Engineer: The target is tyrosine phosphatase-like protein N2 from Microplitis demolitor bracovirus: MQGPMKNTVADFWKVVWQQHSHVIVMLTKIKEGGNEKCHQYWCPYEDNLLVTEEYTIKTLRVTVRPNYIRTFLEITDKTTQRSRKITHFQCLHWPEHSMPSDLAWFIDFIKMTNRVRKAVHEDILGRFQRVF

The starting design is an antibody Fv: VH: QITLKESGPTLVKPTQTLTLTCTFSGFSLDEFGVSVSWIRQPPGKALEWLALIWAGDAKANNPSLKSRLTVTKDTSKNQVVLTMTNMDPVDTATYYCARDKYLRGMDYWGQGTLVTVSS VL: DIQMTQSPSSLSTSVGDRVTITCRASQGIYYFLAWYQQKPGKAPKLLIYEASKLQSGVASRFSGSGSGTDFTFTISSLQPEDVATYFCQQNIFLPFTFGQGTKLEIK

Folding the sequences together gives this model.
């Protein structure tokens, strides 16, 4: 599954909220085929917001690593003022030619995201497959 | 074809507020990772990043100038506006706007506008 | 703020020579470094991004390397049109910061 297009960014966050998701894994390089790019659905800079009709998505903390960026987000329902924490992982390197070293780091990355999902009791496998 | 152009006053008196407009074409702030940054360069000195604005209401300012800077946009006109309060002669610089690609850098720049702050 | 320090501050050399400019970050920025060229009276032009990747439309004589804190920009064979000031920039942590520049001249 590709990331959200511009006209579906609000629907993307509505689904995240409704499914009580707490981990998002994004694989940007695989989804750029044929100029099909997902729209920016979060703010990559700390202490800033992305606003949709029903939710605000605040960027709390950004952690940079050589092959991924981990972002802690807070989604707030505008009507109820209820908030949830979300851990976002942006993959910076995707195994495009199936080299063994590329696959090894990717497998380790997937294991790490699964460990985070288990720690917060989140449906990461469903989210991960849909972001694919 | 991507272009950006800065417009606004070239002479400002101390304490006045500077308002600069960046008019761009050939891209949209809705594209992934695309923002517009403002950068200034005092004569003979290094470039200084001032602020950026991108999709949604997200924006960021240089902390050293945070209380003085406001960045807004008008997507219907492909414009980004920088407002800088309480101008001082040390703020004399060429001001640029640029398309800023997340994690890659500023790949298209306007020609710049020299703003002189003097009595 | 991450300070970006370039060396040398100026350089004069001959057409055809290999040119090397270094940039050091005050803390680790991984590979999120860009190199820009600025000719007199003109805006900067992006040459290299992610430390080593060549921007589209940029001549292959330009290259970059490095990661962490230490970075190098190279012109393999200097051409007359390469007279300019060159800047590095880190673009991963706010505020984005630039090196002070290296002025390149032909003797």
């Amino acid at each position: 599954m590709q990331g959200p297009m511009k006209n579906t960014v609000a629907d993307f966050w509505k689904v995240v909220w409704q499914q009580h998701s707490h981990v998002i894994v994004m694989l940007t390089k695989i989804k750029e085929g044929g100029n099909e790019k997902c729209h920016q659905y979060w703010c990559p800079y700390e202490d800033n917001l992305l606003v949709t009709e029903e939710y605000t998505i605040k960027t709390l903390r950004v952690t940079v690593r050589p092959n991924y960026i981990r972002t802690f987000l807070e989604i707030t329902d505008k009507t109820t003022q209820r908030s949830r924490k979300i851990t976002h992982f942006q993959c910076l390197h995707w195994p495009e030619h199936s080299m063994p070293s590329d696959l090894a780091w990717f497998i380790d990355f997937i294991k790490m995201t699964n460990r985070v999902r288990k720690a917060v009791h989140e449906d990461i496998l469903g989210r991960f497959q849909r972001v694919f | 074809q991507i272009t950006l152009k800065e417009s606004g006053p070239t002479l400002v008196k101390p304490t006045q507020t500077l308002t600069l407009t960046c008019t761009f074409s050939g891209f949209s702030l809705d594209e992934f990772g695309v923002s517009v940054s403002w950068i200034r360069q005092p004569p003979g000195k290094a470039l200084e990043w001032l602020a950026l604005i991108w999709a949604g209401d997200a924006k960021a300012n240089n902390p050293s100038l945070k209380s003085r800077l406001t960045v807004t946009k008008d997507t219907s006109k492909n414009q980004v506006v920088l407002t800088m309060t309480n101008m001082d002669p040390v703020d004399t610089a060429t001001y640029y706007c640029a398309r800023d690609k997340y994690l890659r850098g500023m790949d298209y720049w306007g020609q710049g506008t020299l703003v002189t702050v003097s009595s | 703020d991450i300070q970006m320090t370039q060396s040398p501050s100026s350089l004069s050399t001959s057409v055809g020579d290999r040119v090397t400019i270094t940039c050091r970050a005050s803390q680790g920025i991984y590979y999120f470094l860009a190199w820009y060229q600025q000719k007199p009276g003109k805006a900067p032009k992006l040459l290299i991004y992610e430390a080593s990747k060549l921007q589209s439309g940029v001549a292959s004589r330009f290259s970059g390397s490095g990661s962490g804190t230490d970075f190098t920009f190279t012109i393999s064979s200097l051409q007359p049109e390469d007279v300019a000031t060159y800047f590095c920039q880190q673009n991963i942590f706010l505020p984005f910061t630039f090196g002070q520049g290296t002025k390149l001249e032909i003797k």

How does it sit?

Analyst: Every structure and binding effect here is a computed prediction, not a measurement. HC and LC mark the heavy and light chains, each numbered sequentially; unprefixed residues are the target's.

HC F32 nestles among M26, C38, H39, Q40 and W42, while the HC G33 backbone hydrogen-bonds to Q40. HC W54 covers Q40, W42 through Y45, and L50. HC Y102 meets P44 and Q90, and the LC loops gather around V64 and Y45.

Engineer: How would HC D30->E + LC F96->Y change engagement with the target?

Analyst: Predicted engagement is about unchanged, so the start remains the working design. HC E30 gives up the aspartate's salt bridge with K6, and LC Y96 only grazes Y45. The pose shifts and HC E31 reaches K6, perhaps compensating.

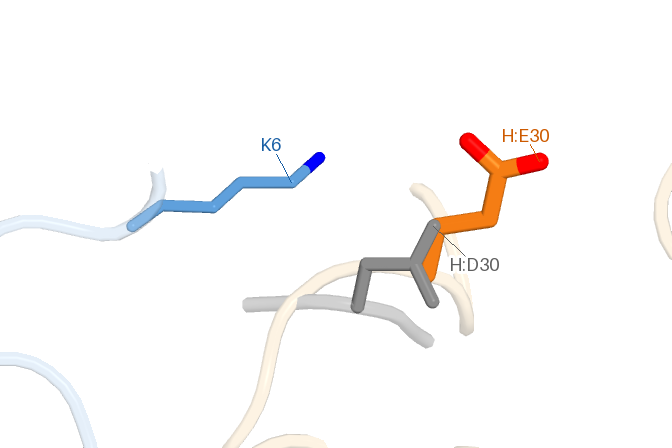
HC D30->E near target K6, with the old binder overlaid on the new pose, the old side chain gray, the new orange and the target blue. These views use one predicted model apiece and draw its polar contacts as dashes; some don't hold up in repeat predictions, and the text doesn't count them.

Engineer: What's the verdict on HC W54->Y + LC F93->R?

Analyst: Favourable: predicted binding improves, and both carry forward. HC Y54 covers less surface than tryptophan, but hydrogen-bonds to Y45. LC R93 trades packing on V64 for a salt bridge with E46 and a hydrogen bond to the V62 backbone. These polar pairings plausibly help, though neither substitution is isolated.

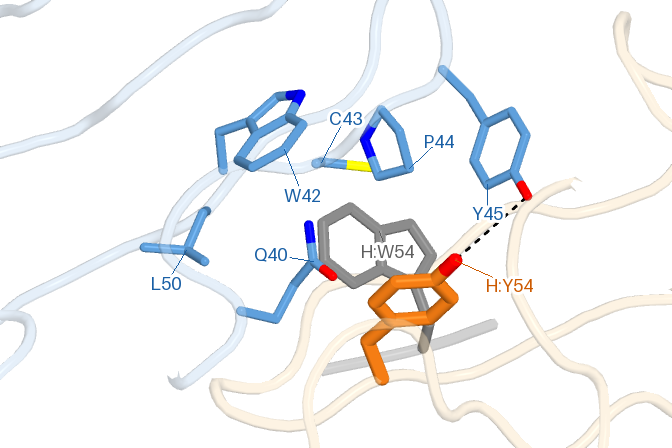
HC W54->Y among target Q40, W42, P44 and Y45.

Engineer: Does HC F32->Y + HC K101->E + HC R104->Y improve on the working design?

Analyst: No, predicted binding declines. HC Y32 leaves the phenylalanine's site by M26 and W42 for H39 and L50, and the shifted pose loses the HC G33 bond to Q40. HC E101 and HC Y104 both engage K31, apparently without making up the loss.

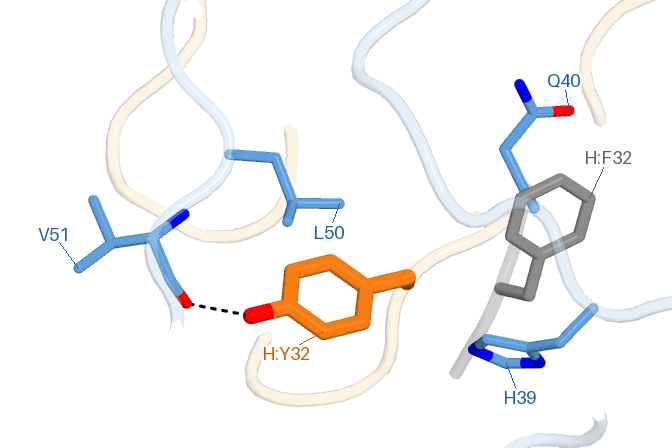
HC F32->Y near target H39, Q40, L50 and V51, with the old binder overlaid on the new pose.

Engineer: How would HC K59->N + HC K101->A change engagement?

Analyst: Modelled engagement stays level, so neither is kept. HC K59 only brushes N48, whereas the asparagine pairs backbone to backbone with L49, to no evident benefit. HC 101 has no steady contact either way.

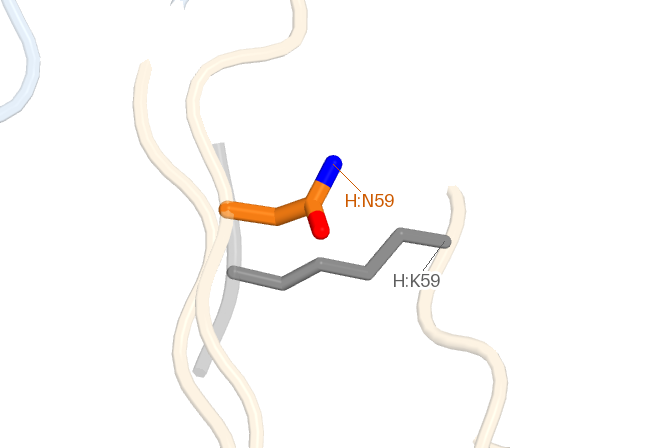
HC K59->N, with no target residue close enough to draw.

Engineer: And the verdict on HC K59->Y + HC K101->S + HC R104->M?

Analyst: Neutral, with similar predicted binding, and none is kept. HC Y59 and HC S101 find no lasting partner, and HC M104 skims E32, where arginine packs. Contacts elsewhere come and go, seemingly balancing out.

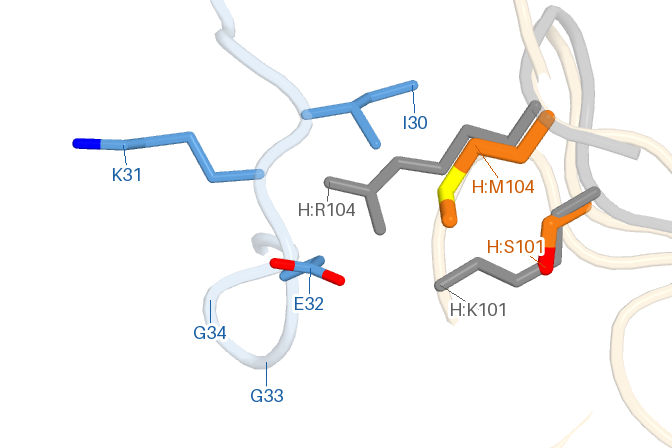
HC R104->M + HC K101->S beside target I30 through G34.

Engineer: Does LC R93->F + LC F96->P bind better than the working design?

Analyst: No, computed binding falls. LC F93 returns to V64, surrendering the E46 salt bridge and V62 hydrogen bond. Proline loses the ring's contact with Y45, and HC Y54 stops packing there too. Either set of losses could be responsible.

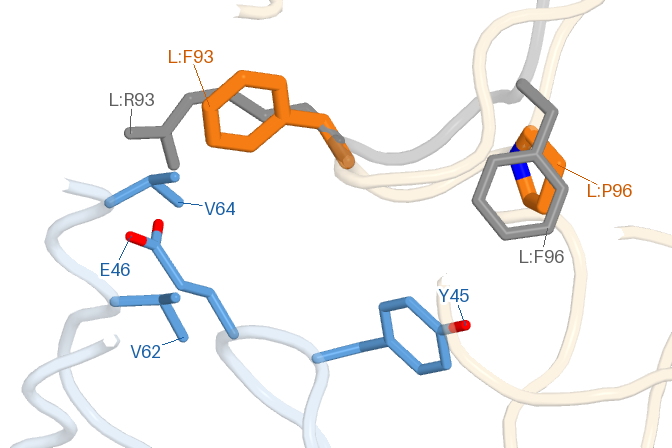
LC R93->F + LC F96->P with target Y45, E46, V62 and V64.

Engineer: What would HC R104->D + LC Y30->W + LC R93->V do to engagement?

Analyst: It weakens predicted engagement. LC W30 preserves the tyrosine's contacts along V64 to P66, so suspicion falls on the others. LC V93 cannot pair with E46, and HC D104 loses contact with E32, an unlikely partner for another acid.

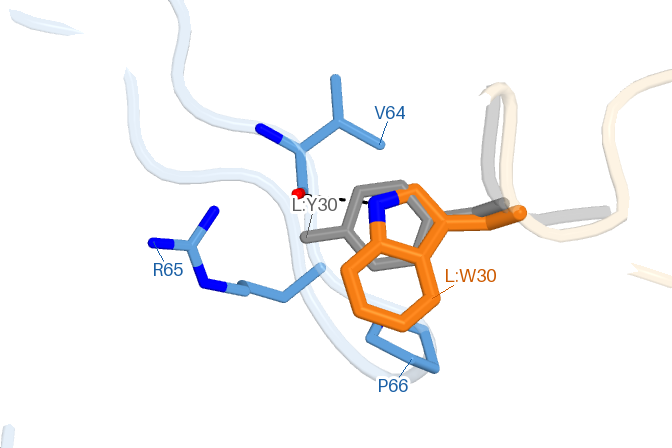
LC Y30->W against target V64, R65 and P66.

Engineer: What's the verdict on HC Y54->D + LC Y30->K?

Analyst: Unfavourable, with weaker binding expected. Lacking a ring, HC D54 keeps Q40 but loses P44 and Y45. In a shifted pose, LC K30 leaves V64 for a salt bridge with E46, but lands near the similarly charged R61. Lost aromatic packing is a likely cost.

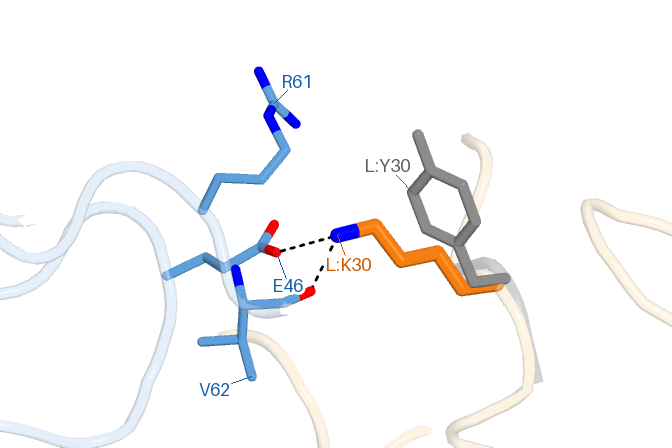
LC Y30->K near target E46, R61 and V62, with the old binder overlaid on the new pose.

Engineer: Is HC Y102->W + LC R93->F an improvement?

Analyst: No, predicted binding is on a par, and the working design stands. HC W102 loses the Q90 hydrogen bond but spreads across W42, P44, Y45, I69 and Q90. That broader packing may offset losing the LC R93 salt bridge.

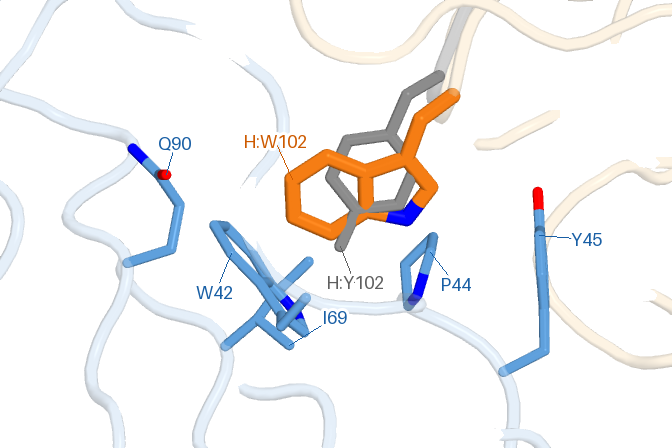
HC Y102->W among target W42, P44, Y45, I69 and Q90.

Engineer: How would HC D30->E + HC K101->E affect engagement?

Analyst: Modelled engagement weakens. HC E30 gains a salt bridge with K6, HC E101 remains unpartnered, and HC F32 slips off Q40. The contacts don't clearly explain this round.

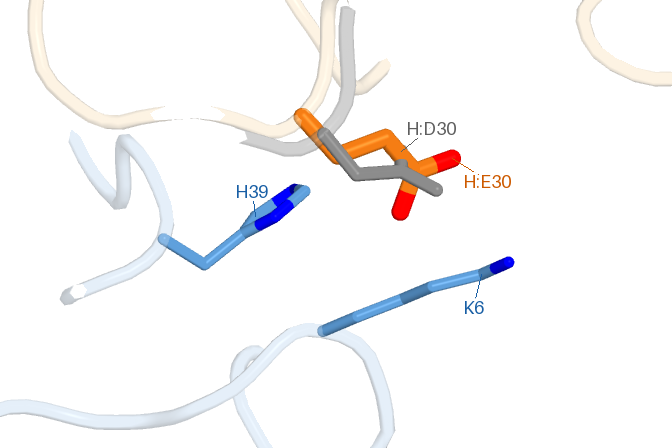
HC D30->E beside target K6 and H39.

Engineer: Your verdict on HC Y54->W + LC R93->Y?

Analyst: Probably unfavourable, though the predicted weakening is uncertain. HC W54 packs against the same residues without the Y45 hydrogen bond, and LC Y93 rests on V64 instead of pairing with E46. Packing alone may not replace those polar contacts.

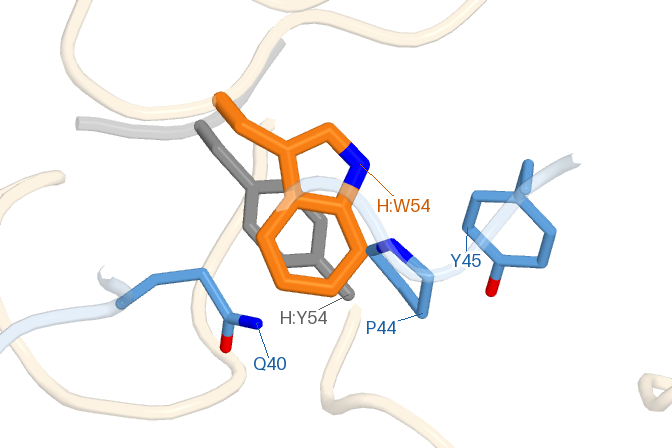
HC Y54->W against target Q40, P44 and Y45.

Engineer: Does HC D30->L + HC G33->T improve binding?

Analyst: No, it is predicted to decline. HC L30 settles on H39, which aspartate only grazes, and HC T33 retains the backbone bond to Q40. HC Y54 loses its packing on Y45, so the cost may be indirect.

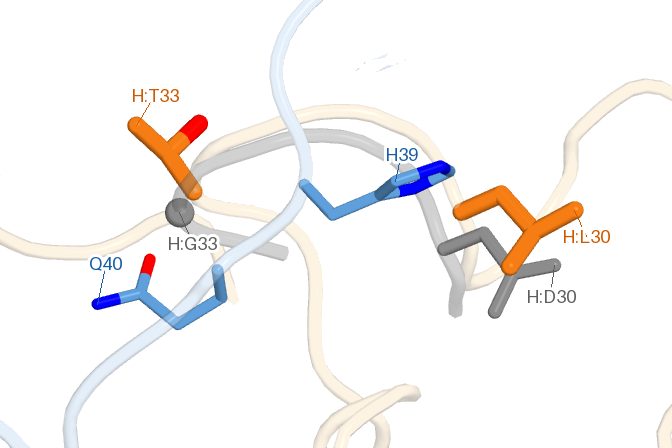
HC D30->L + HC G33->T beside target H39 and Q40.

Engineer: How would HC Y54->W + HC Y102->W change engagement?

Analyst: Computed engagement is about the same, and neither is kept. HC W54 adds W42 and C43, and HC W102 adds I69, but both lose their hydrogen bonds. The pose shifts and the LC R93 salt bridge breaks, so gains and losses may cancel.

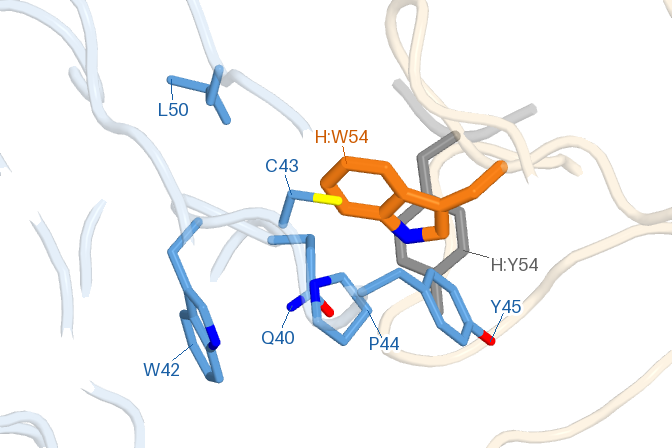
HC Y54->W among target Q40, W42, C43, P44 and Y45.

Engineer: What's the verdict on HC G56->A + HC A58->S?

Analyst: Favourable: predicted binding improves, and both join the working design. HC 56 goes from brushing V51 to resting on L50, and HC 58 moves from C43 to L50 too. Small side chains seem to fit snugly around this leucine.

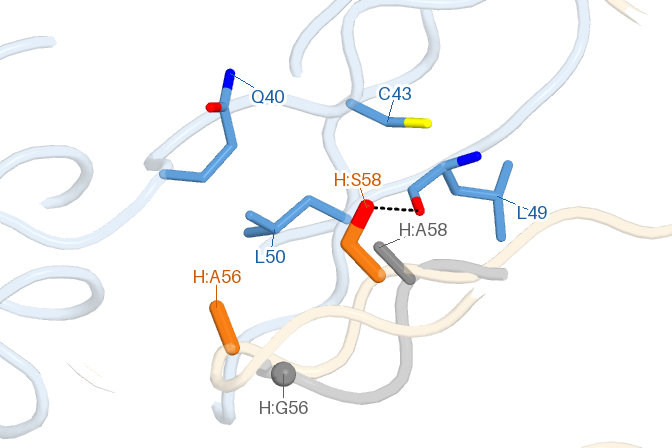
HC G56->A + HC A58->S near target C43, L49 and L50.

Engineer: Does LC Y30->F + LC L94->I improve on that?

Analyst: Yes, predicted binding improves slightly, and both are kept. LC F30 lies along V64, R65 and P66, where the tyrosine by now packs only against V64. LC I94 holds Y45 as leucine does. The wider ring contact may explain the small gain.

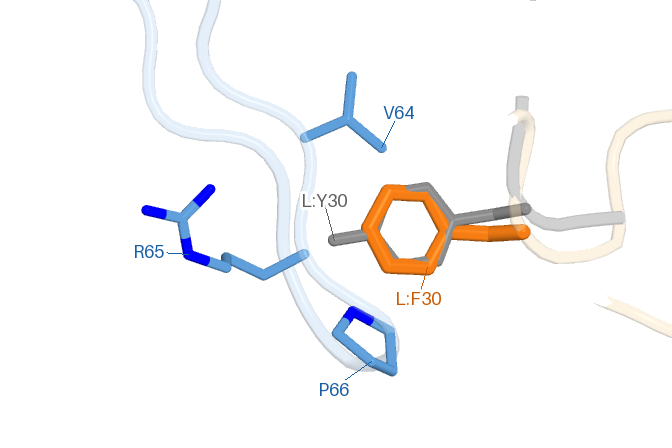
LC Y30->F along target V64, R65 and P66.

Engineer: What would HC Y54->W + HC A55->I do to engagement?

Analyst: It weakens modelled engagement. Tryptophan adds no new partner, and HC I55 hardly reaches Q40. Meanwhile HC L52 loses Y45, and HC K101 and HC R104 approach the positive K31, which may repel them.

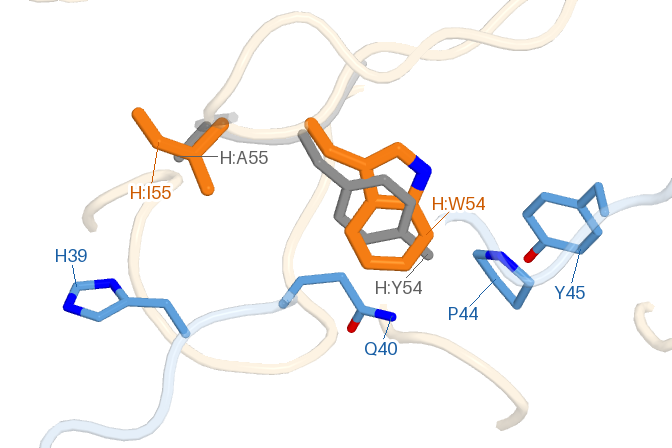
HC Y54->W + HC A55->I near target H39, Q40, P44 and Y45.

Engineer: And the verdict on HC G33->Y + LC F30->D?

Analyst: Unfavourable, with weaker predicted binding. HC Y33 loses the backbone bond to Q40 and appears to crowd out HC F32, which leaves M26, Q40 and W42. The short, charged LC D30 retains little of the ring's contact with V64 to P66.

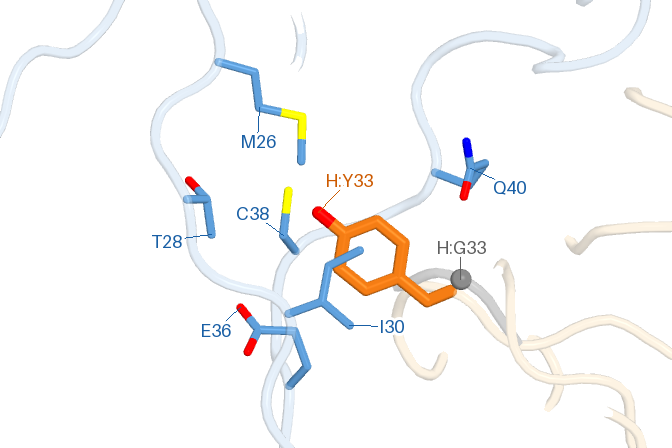
HC G33->Y among target M26, I30, E36, C38 and Q40.

Engineer: Does HC Y102->F + LC F30->Y + LC F32->V beat the working design?

Analyst: Yes, predicted binding improves, and all carry forward. HC F102 gives up the Q90 hydrogen bond and adds Y45 and I69 to P44, suggesting a site suited to a nonpolar ring. LC Y30 hydrogen-bonds to the V62 backbone, and LC V32 still meets V64. HC K101 also gains a salt bridge with E32, so the credit can't be apportioned.

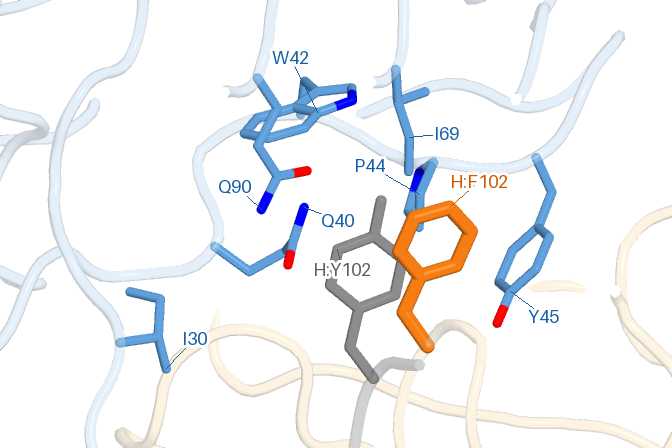
HC Y102->F among target P44, Y45, I69 and Q90.

Engineer: How would HC F32->N + HC S58->M change engagement?

Analyst: Predicted engagement weakens. HC N32 hydrogen-bonds to the backbone from C38 to Q40 but abandons M26, I30 and W42. HC M58 adds packing yet loses serine's bond to the L49 backbone, and HC Y54 comes off P44 and Y45. The new hydrogen bonds seem a poor exchange for the lost aromatic packing.

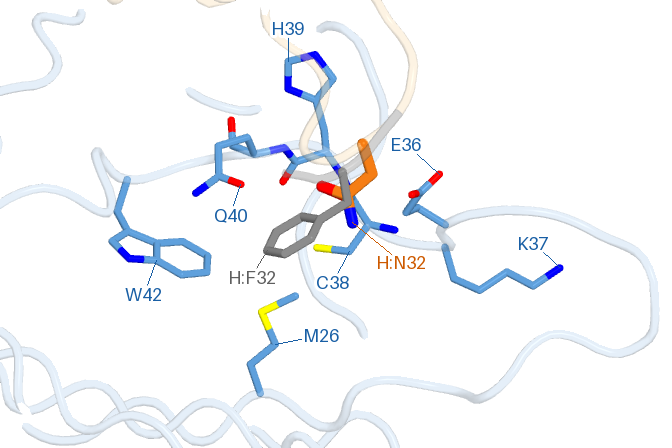
HC F32->N among target M26, C38, H39, Q40 and W42.

Engineer: Which design comes out best?

Analyst: The one carrying HC W54->Y + HC G56->A + HC A58->S + HC Y102->F + LC F32->V + LC F93->R + LC L94->I. It is predicted to bind far better than the start, with a confidently modelled interface: VH: QITLKESGPTLVKPTQTLTLTCTFSGFSLDEFGVSVSWIRQPPGKALEWLALIYAADSKANNPSLKSRLTVTKDTSKNQVVLTMTNMDPVDTATYYCARDKFLRGMDYWGQGTLVTVSS VL: DIQMTQSPSSLSTSVGDRVTITCRASQGIYYVLAWYQQKPGKAPKLLIYEASKLQSGVASRFSGSGSGTDFTFTISSLQPEDVATYFCQQNIRIPFTFGQGTKLEIK

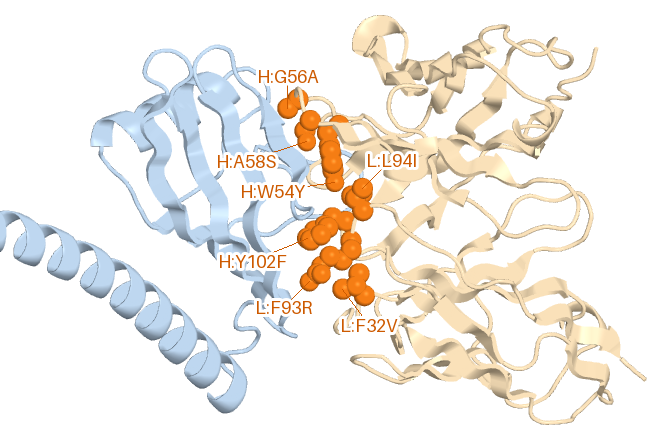
The final complex, with the target pale blue, the binder pale orange and side chains that differ from the start as orange spheres.

Engineer: So what does this target want from a binder?

Analyst: The predictions favour an aromatic core: phenylalanine at HC 32 against M26, I30 and W42, tyrosine at HC 54 over Q40, P44 and Y45, and a nonpolar ring at HC 102 reaching I69. Around it they favour small residues, with glycine at HC 33 beside Q40, and alanine at HC 56 and serine at HC 58 against L50.

On the LC, they favour a ring at LC 30 by V64, hydrophobic side chains at LC 94 and LC 96 against Y45, and arginine at LC 93 for E46. Positive charge also suits E32, which pairs with HC R99, HC K101 and HC R104.

Since the substitutions come in groups, these preferences are inferences. The predictions argue against replacing the interface rings with small polar residues or proline, enlarging HC 33, or putting acids at HC 101 and HC 104. An extra hydrogen bond or salt bridge is not expected to pay if the aromatic core is dislodged.